Interviewer: Two sequences to start with, the target first and then the binder we begin from.
Target: MAVFPQCYAAVVDKIPAMAKKTLIVDIGSWTIDIMPVINKSPDESECVTIPKGLITCMRSINEQCVRQLNGEVDESEIQNIMRYGRSDIDDEYFAIIKAEIEDFVDKGYNSIREFGYNLKTTPIVFVGGGAVVMKNFGSHDAKNISYNLDVKANARGYEQLATMGLKSARRLS
Starting binder: SEEARERARLFREAYDAFVEDTGLPPLPVVLANPYSMTLVAVDEDRRELHILEARIDPETGELTESRFVLPRS

In silico complex, binder last:
């Protein structure tokens, strides 16, 4: 039984082309995962999981809209704003949603710094469903930061793992 | 911790249910973090991958699952 970091599937096909040290940051629904890749190998002992994700952000948005405006916004509209960076909804609602998303993004950057990484010099790849959020709302756009927005990244990773796993099973038999 | 042991128990239950429901042994490869588990099983006859993505809400402790099938060439 081999255990890989949750975000490994999203980047397994990209690892051969990575720089000597690259930081994979998976912005997921429930967690943010930070996975260092050193010399094209995941450094599993240095992986960090932060139990906050896009769902946490969506809950905060709902709380602030109710508190400040006594109204709610559909989850699908919040997801649309995250995906496209804009909306035709009421300006007061949009302003609150944008501010909460930006706060979430800033907390993501701060987490990276807190674990000892320099956002201006470390090659960073954002992956997962929240990569587009980091791209659309990020205040830290630098040449060392990139975004994998490919919705099929995990599926390709699962196929590669299936190929690796079948080879391992045949060797053991 | 007690919370981590409960998450492990929930993931073991999800693992066992996936095997029972599909009739396929998962690969000896797991993708995981403290709040998620992903399993891959191969149906060689149908040329399909069966995927289980199990996740636990860090705030409530509730497990959710997504299951789907991918074609394999």
């Amino acid at each position: 039984m081999a255990v890989f970091p949750q975000c490994y599937a999203a980047v397994v096909d990209k690892i051969p082309a990575m720089a000597k040290k690259t930081l994979i940051v998976d912005i997921g629904s429930w967690t943010i995962d930070i996975m260092p890749v050193i010399n094209k190998s995941p450094d599993e002992s240095e992986c960090v999981t932060i139990p906050k994700g896009l769902i946490t952000c969506m809950r905060s948005i709902n709380e602030q809209c109710v508190r400040q405006l006594n109204g709610e916004v559909d989850e699908s509209e919040i997801q649309n704003i995250m995906r496209y960076g804009r909306s035709d909804i009421d300006d007061e609602y949009f302003a609150i949603i944008k501010a909460e998303i930006e706060d979430f993004v800033d907390k993501g950057y701060n987490s990276i710094r807190e674990f000892g990484y320099n956002l201006k010099t470390t090659p960073i790849v954002f992956v997962g469903g929240g990569a587009v959020v980091m791209k659309n709302f990020g205040s830290h756009d630098a040449k060392n930061i990139s975004y994998n927005l490919d919705v099929k990244a995990n599926a390709r990773g699962y196929e590669q793992l299936a190929t690796m796993g079948l080879k391992s099973a045949r060797r053991l038999s | 911790s007690e919370e981590a042991r409960e998450r492990a128990r929930l993931f073991r239950e999800a693992y066992d249910a996936f095997v029972e429901d599909t009739g396929l042994p998962p690969l000896p490869v797991v993708l995981a973090n403290p709040y998620s588990m992903t399993l891959v099983a191969v149906d060689e006859d149908r040329r399909e991958l069966h995927i289980l993505e199990a996740r636990i809400d860090p705030e409530t402790g509730e497990l959710t699952e997504s299951r789907f099938v991918l074609p394999r060439s």
What is the target, and where does the binder sit?

Designer: The target is ParM from Agathobacter rectalis, an actin-type ATPase that helps segregate plasmids. The binder is a 73-residue minibinder. Every structure and every verdict on binding here is computed; none is measured.

The binder's first strand, residues 29 to 33, lies along the target's edge strand at A2 to Q6, sharing backbone hydrogen bonds. Around it, binder L27, V29, L31 and L49 meet a greasy patch that includes the target's F4, Y158, L161 and A162. At the rim, binder N33, Y35, D57 and E59 face the target's polar and charged loops, near T31, D33 and R59.

Interviewer: Step 1 is L31Y/T38V. Assuming that variant were built, would it beat the parent sequence at binding the target?

Designer: Probably not; it is predicted to fall far short. L31 sits mid-strand against target F4, Q6, Y158 and L161. Y31 keeps all four and adds Y8, A9 and G157, so lost contact there doesn't explain the result. V38 still touches Y158 but gives up T38's hydrogen bond to target Q6. Valine can't make that bond, which may be part of the cost.

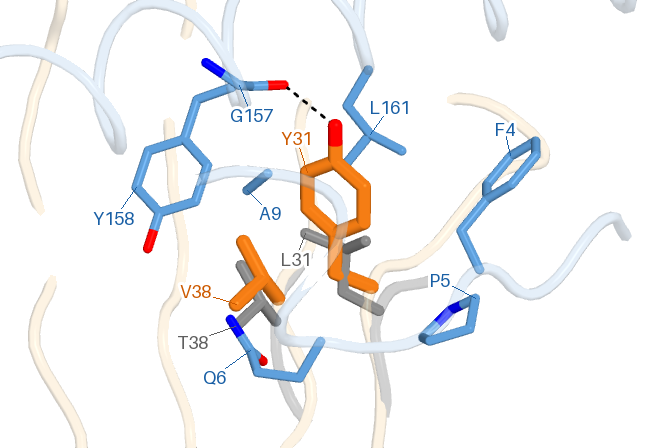
L31Y and T38V, old side chains gray and new ones orange, beside the target's F4, Q6, Y158 and L161 in blue. In every panel, a dashed line is a polar contact in that particular model; the discussion ignores those that don't recur across predictions.

Interviewer: Step 2 is L31Q/F68M. How's binding affected?

Designer: Negatively, by a plain margin in the predictions. Q31 hydrogen-bonds to the backbone of target Q6 and A9, but loses leucine's packing on F4, Y158 and L161. M68, on the last strand, no longer holds F68's contact with Y158. A polar side chain probably suits this greasy pocket poorly, though the two substitutions aren't separated.

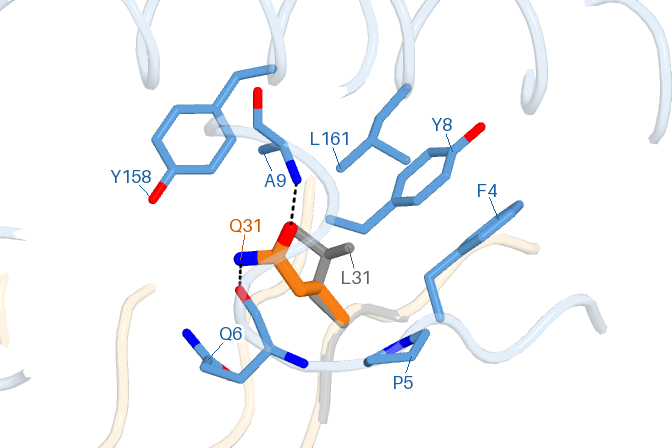
L31Q near the target's F4, Q6, A9, Y158 and L161.

Interviewer: Step 3 is P28A/R72M. Tell me what it does to affinity for the target.

Designer: Lowers it, by a large predicted margin. P28 leads into the first strand and shares a backbone hydrogen bond with target A2. With A28, that bond passes to neighbours L27 and V29, while V30 loses its own bond to A2 and its packing on M1. M72 hardly reaches E159, which R72 had packed against. Proline's rigidity may help set the strand's position.

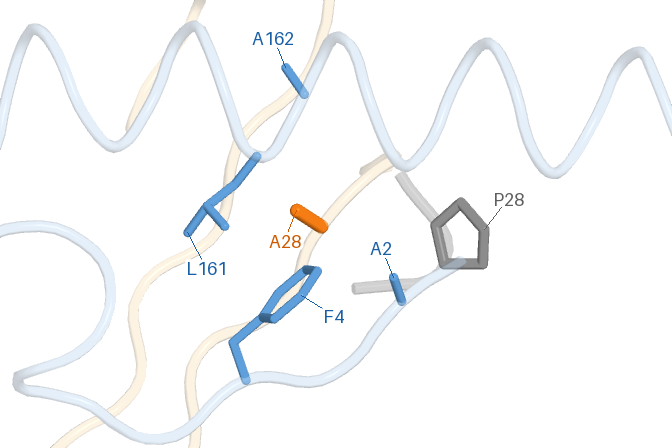
P28A, with the old binder laid onto the new pose, near the target's A2, F4, L161 and A162.

Interviewer: Step 4 is L31V/E53R. Does the variant show enhanced affinity over the parent sequence?

Designer: No, diminished, to a plain degree by prediction. V31 touches only target Q6; F4, Y158 and L161 are out of contact. On the third strand, E53's hydrogen bond to Y158 goes too, and R53 makes only glancing contact. Valine is probably too short to fill leucine's place, but E53R may share the blame.

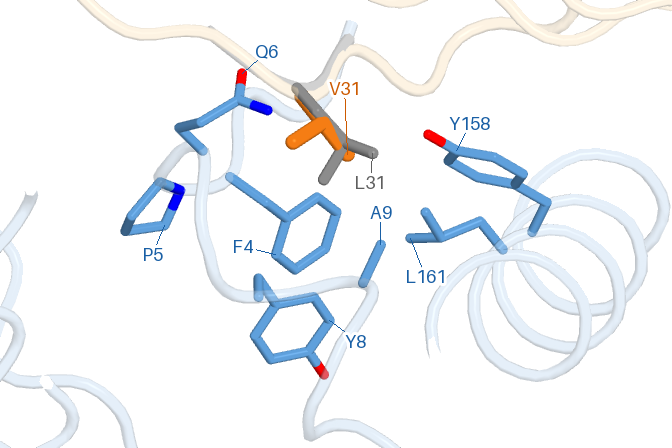
L31V near the target's F4, Q6, Y158 and L161.

Interviewer: Step 5 is V29T/L49E. Assuming it were built, would it beat the parent sequence?

Designer: Probably not; the expected shortfall is large. V29 packs on target F4 and L161, and L49 on E159 and A162. With both replaced, the model can't place the binder dependably, so there are no new contacts to read. One likely problem is E49, which would put a negative charge near the target's own E159.

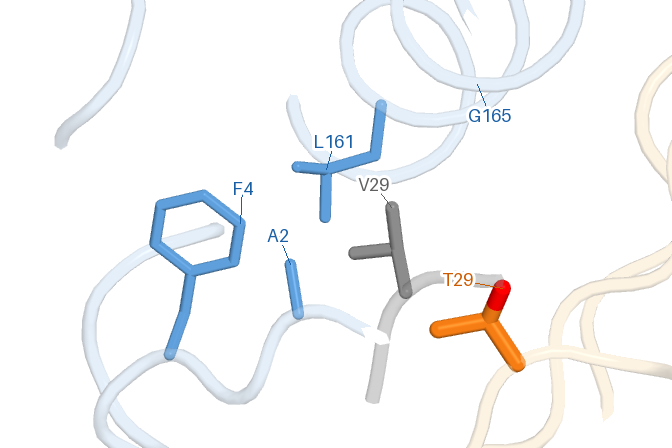
V29T, with the variant laid onto the earlier design's pose, near the target's A2, F4, L161 and G165.

Interviewer: Step 6 is L31M/E53D. How's binding affected?

Designer: Negatively, and the predicted drop is large. M31 still packs on target Q6, Y158 and L161 and picks up A9, but loses F4. D53 keeps the negative charge of E53 yet has no lasting contact, so the hydrogen bond to Y158 is gone. Aspartate's shorter side chain may not reach.

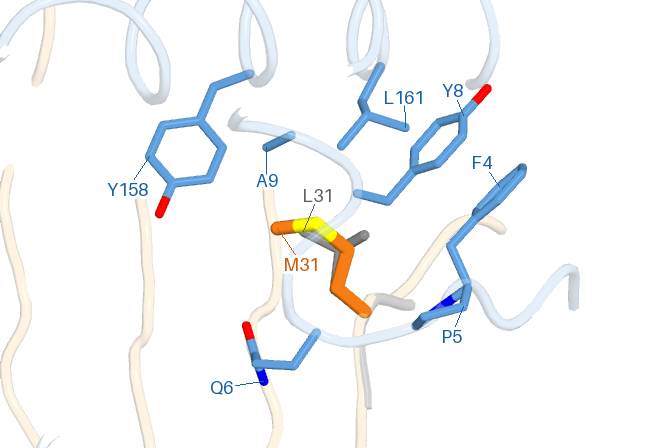
L31M near the target's F4, Q6, A9, Y158 and L161.

Interviewer: Step 7 is A32M/L70Q. Tell me what it does to affinity.

Designer: Raises it, plainly, in the predictions, so both substitutions carry forward into the parent sequence. M32 keeps A32's backbone hydrogen bonds with target F4 and Q6. On the last strand, Q70 still packs on A155 and adds a side-chain hydrogen bond to that residue's backbone. That bond may help, but nothing here separates the two substitutions.

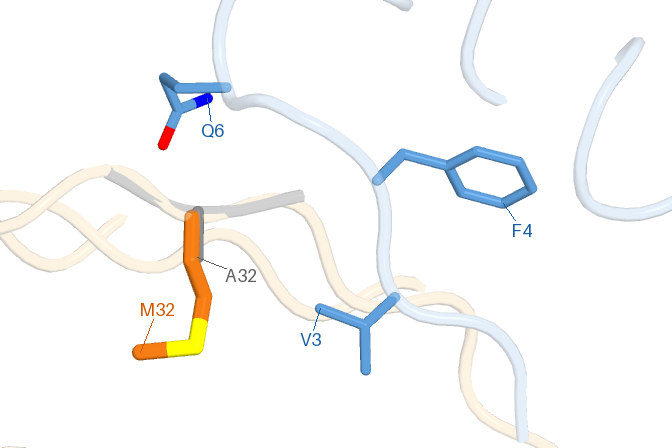
A32M beside the target's V3, F4 and Q6.

Interviewer: Step 8 is N33L/D57N. Does the variant show enhanced affinity over the new parent sequence?

Designer: No, much diminished, by prediction. N33 hydrogen-bonds to target T31 and D33 and packs on Q6 and T49. L33 has only P5 and D33 to pack on. N57 stays against W30 but loses D57's salt bridge with R59. Both changes remove polar or charged partners from a polar rim, a likely reason for the loss.

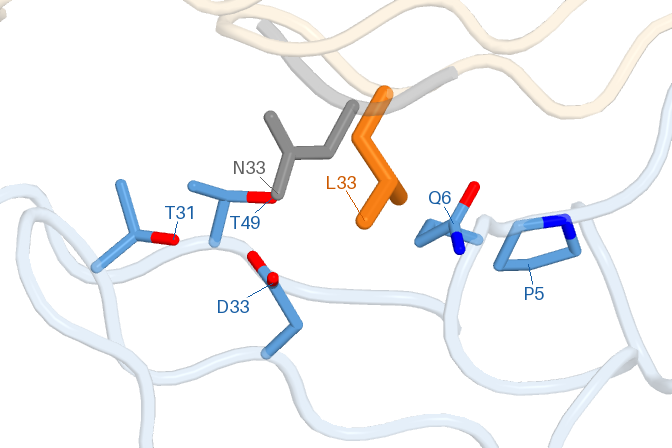
N33L near the target's P5, Q6, T31, D33 and T49.

Interviewer: Step 9 is V29Q/R72Y. Assuming it were built, would it beat the parent sequence?

Designer: Probably not; they'd be about even, so the parent sequence stays. Q29 holds onto target F4 but drops L161. Y72 packs on E159, which R72 only grazes in this parent. L27 gains L161 and A162, which may offset the loss. Position 29 evidently tolerates a polar side chain in this pairing, so V29T alone may not account for step 5.

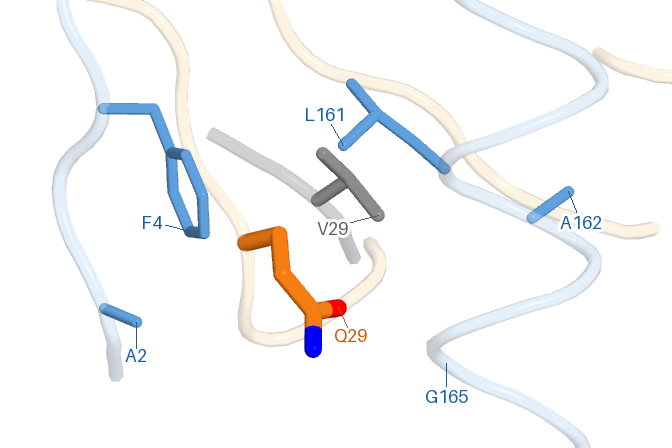
V29Q near the target's A2, F4, L161 and A162.

Interviewer: Step 10 is V30Y/T38M. How's binding affected?

Designer: Negatively, with a large predicted loss. Y30 keeps everything V30 has: packing on target M1 and V3, and backbone hydrogen bonds with A2 and F4. M38 packs on Q6 but loses T38's hydrogen bond to it, along with the contact to Y158. Methionine can't replace that bond, a plausible cause, though Y30's bulk isn't cleared.

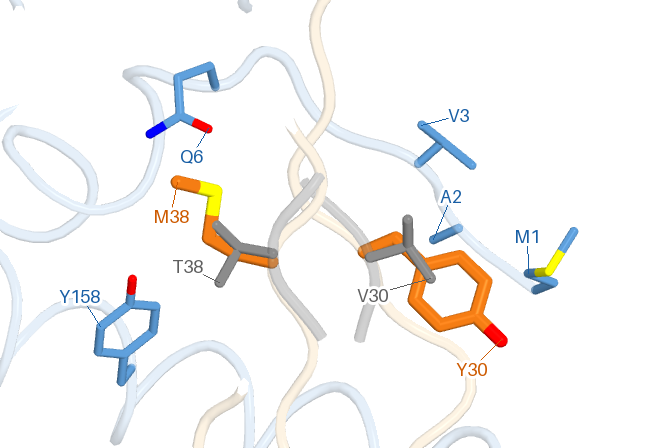
V30Y and T38M near the target's M1, A2, V3, Q6 and Y158.

Interviewer: Step 11 is T38Q/L49V. Tell me what it does to affinity.

Designer: Lowers it, and by a lot, in the model's estimate. Q38 hydrogen-bonds to target Y158 instead of Q6, so polarity alone doesn't preserve the original partner. V49 keeps A162 but loses Y158 and E159, probably because valine is smaller than leucine. Either substitution could be responsible.

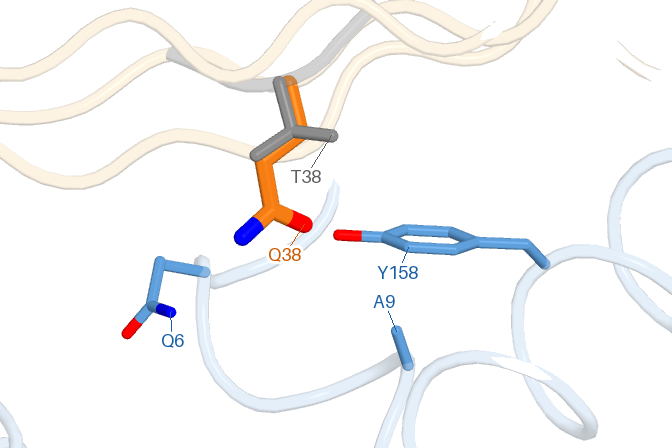
T38Q near the target's Q6, A9 and Y158.

Interviewer: Step 12 is V30M/S36G. Does the variant show enhanced affinity?

Designer: No, comparable, as predicted, and the parent sequence stands. M30 repeats V30's contacts with target M1, V3, A2 and F4. G36 has no side chain, so S36's hydrogen bond to Q6 disappears. That loss seems affordable here, unless M30 quietly compensates.

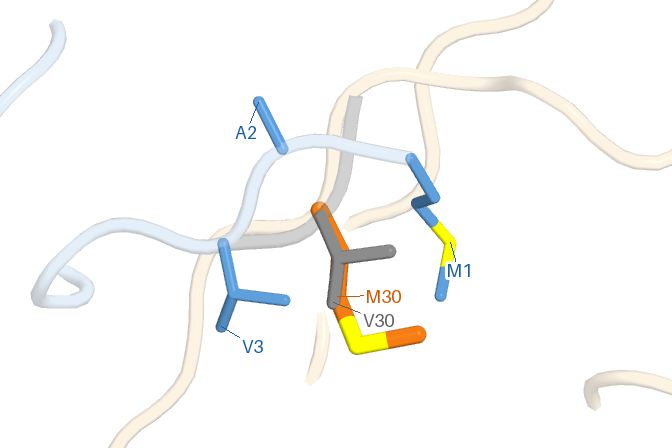
V30M near the target's M1, A2 and V3.

Interviewer: Step 13 is L27W/V30I. Assuming it were built, would it beat the parent sequence?

Designer: Probably not; the two are predicted to be about equal, and nothing carries forward. W27 packs on target M1 and A169, which L27 barely meets in this parent. I30 keeps V30's contacts unchanged. The larger aromatic surface adds contact without a predicted gain, and the contacts don't say why.

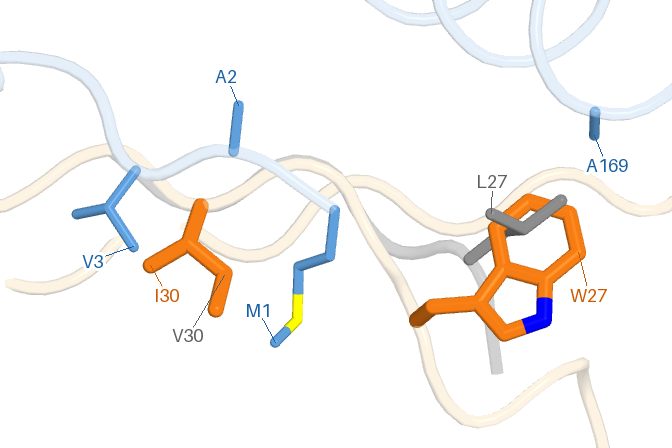
L27W and V30I near the target's M1, A2, V3 and A169.

Interviewer: Step 14 is L31I/E59D. How's binding affected?

Designer: Negatively, to a plain degree in the predictions. I31 keeps target F4, Q6, Y158 and L161 but loses P5 and A9. D59 retains E59's salt bridge with R59. Elsewhere, T38 loses its hydrogen bond to Q6 and L49 its packing on A162. Isoleucine's different branching may fit less well, even at leucine's size.

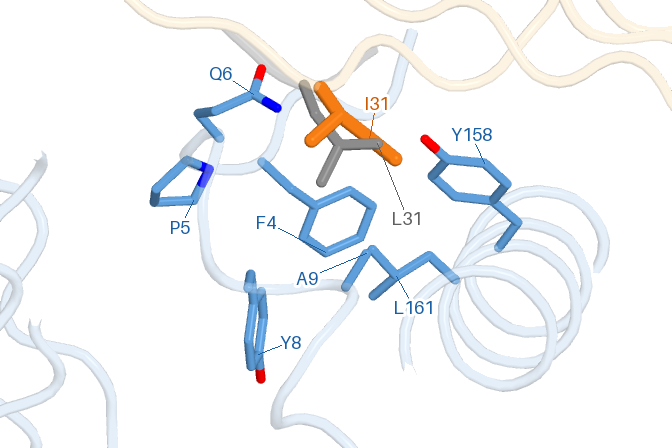
L31I near the target's F4, P5, Q6, A9, Y158 and L161.

Interviewer: Step 15 is P28L/Y35E. Tell me what it does to affinity.

Designer: Lowers it, with a large predicted drop. L28 makes a backbone hydrogen bond with target A2 and packs on L166, so that end gains contact. Y35, in the loop after the first strand, packs on T31 and P51; E35 keeps only T31. Swapping an aromatic ring for a charge probably hurts there, though P28L may contribute.

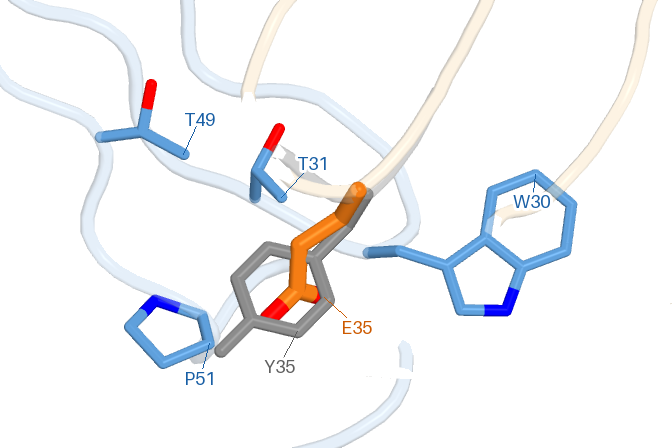
Y35E near the target's W30, T31, T49 and P51.

Interviewer: Step 16 is E3A/V40L. Does the variant show enhanced affinity?

Designer: Yes, plainly enhanced, by prediction, and both substitutions join the parent sequence. Residue 3, on the first helix, has no lasting target contact before or after. On the second strand, V40 packs on target Y158, and L40 adds L161. L27 also settles onto A162, G165 and L166. Leucine's extra reach is the likelier help, but E3A isn't tested alone.

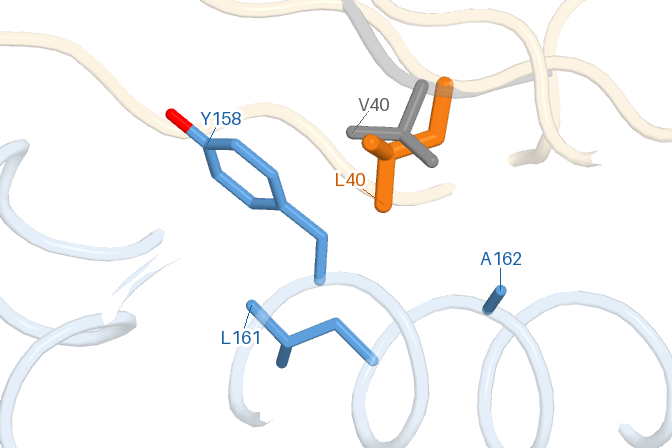
V40L near the target's Y158, L161 and A162.

Interviewer: Step 17 is P58S/T64W. Assuming it were built, would it beat this parent sequence?

Designer: Probably not; they're expected to be about even, so neither substitution is kept. S58 loses P58's packing on target W30 but still packs on P51 and hydrogen-bonds to its backbone. W64 packs on W30, which T64 barely reaches. The gains and losses may simply balance.

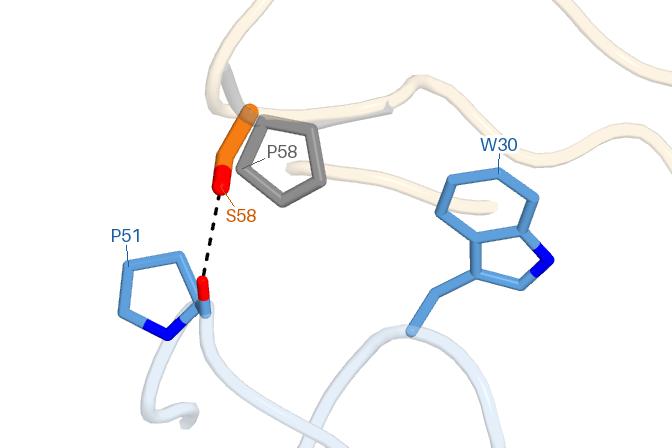
P58S near the target's W30 and P51.

Interviewer: Step 18 is P28H/T38M. How's binding affected?

Designer: Negatively, and the predicted loss is large. H28 keeps the backbone hydrogen bond with target A2 but trades packing on G165, S168 and A169 for M1. M38 packs on Q6 and Y158 without T38's hydrogen bond to Q6. R72 also loses its salt bridge with E159. Losing the threonine's bond is again a plausible cost, though not an isolated one.

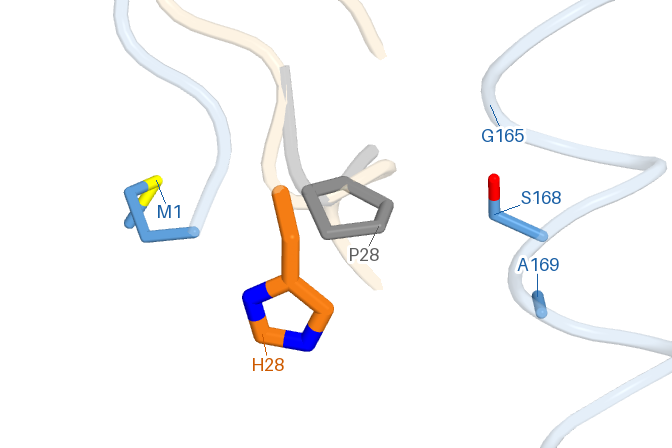
P28H near the target's M1, G165, S168 and A169.

Interviewer: So which sequence is the overall best?

Designer: The one from step 16, carrying E3A, A32M, V40L and L70Q. It is predicted to bind far better than the starting binder.
Final binder: SEAARERARLFREAYDAFVEDTGLPPLPVVLMNPYSMTLLAVDEDRRELHILEARIDPETGELTESRFVQPRS

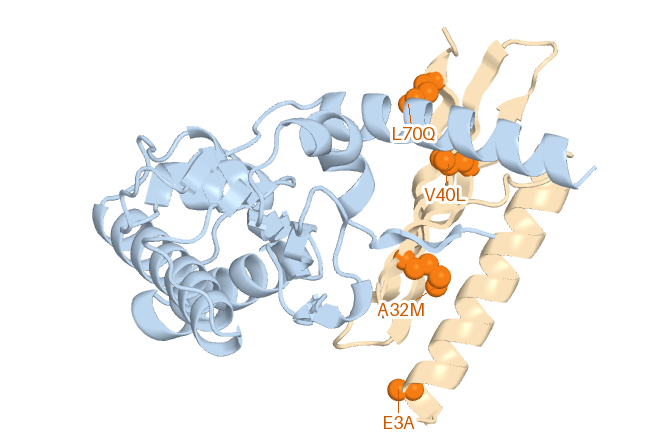
The whole complex, target pale blue and binder pale orange, with the side chains that differ from the start as orange spheres.

Interviewer: What does this target want from a binder?

Designer: The predictions favor a strand paired with the target's A2 to Q6, with leucine at binder position 31 against F4, Y158 and L161. Tyrosine, glutamine, valine, methionine and isoleucine all do worse there, though always alongside a second substitution.

They also favor keeping T38, which combines a hydrogen bond to target Q6 with contact to Y158. Valine, glutamine and methionine all come with large losses, again in pairs. P28 shows the same pattern against alanine, leucine and histidine.

Leucine at 40 and 49 suits the greasy patch around Y158, L161 and A162; glutamate or valine at 49 appears only in variants that do much worse. At the rim, polar N33 suits T31 and D33, an acid at 57 and 59 suits R59, and aromatic Y35 suits T31 and P51. Q70 is worth keeping for its bond to A155, and E53 for its bond to Y158, with less certainty about either one's own share.

Some places are forgiving. Position 30 accepts methionine or isoleucine with little predicted change, and 27, 29, 36, 58 and 72 each tolerate at least one swap in the pairs tried.

What to avoid is polar or undersized side chains at 31, a greasy one at 33, and anything that costs T38 its bond to Q6. Since substitutions come in pairs, these are leanings to test one at a time, not settled rules.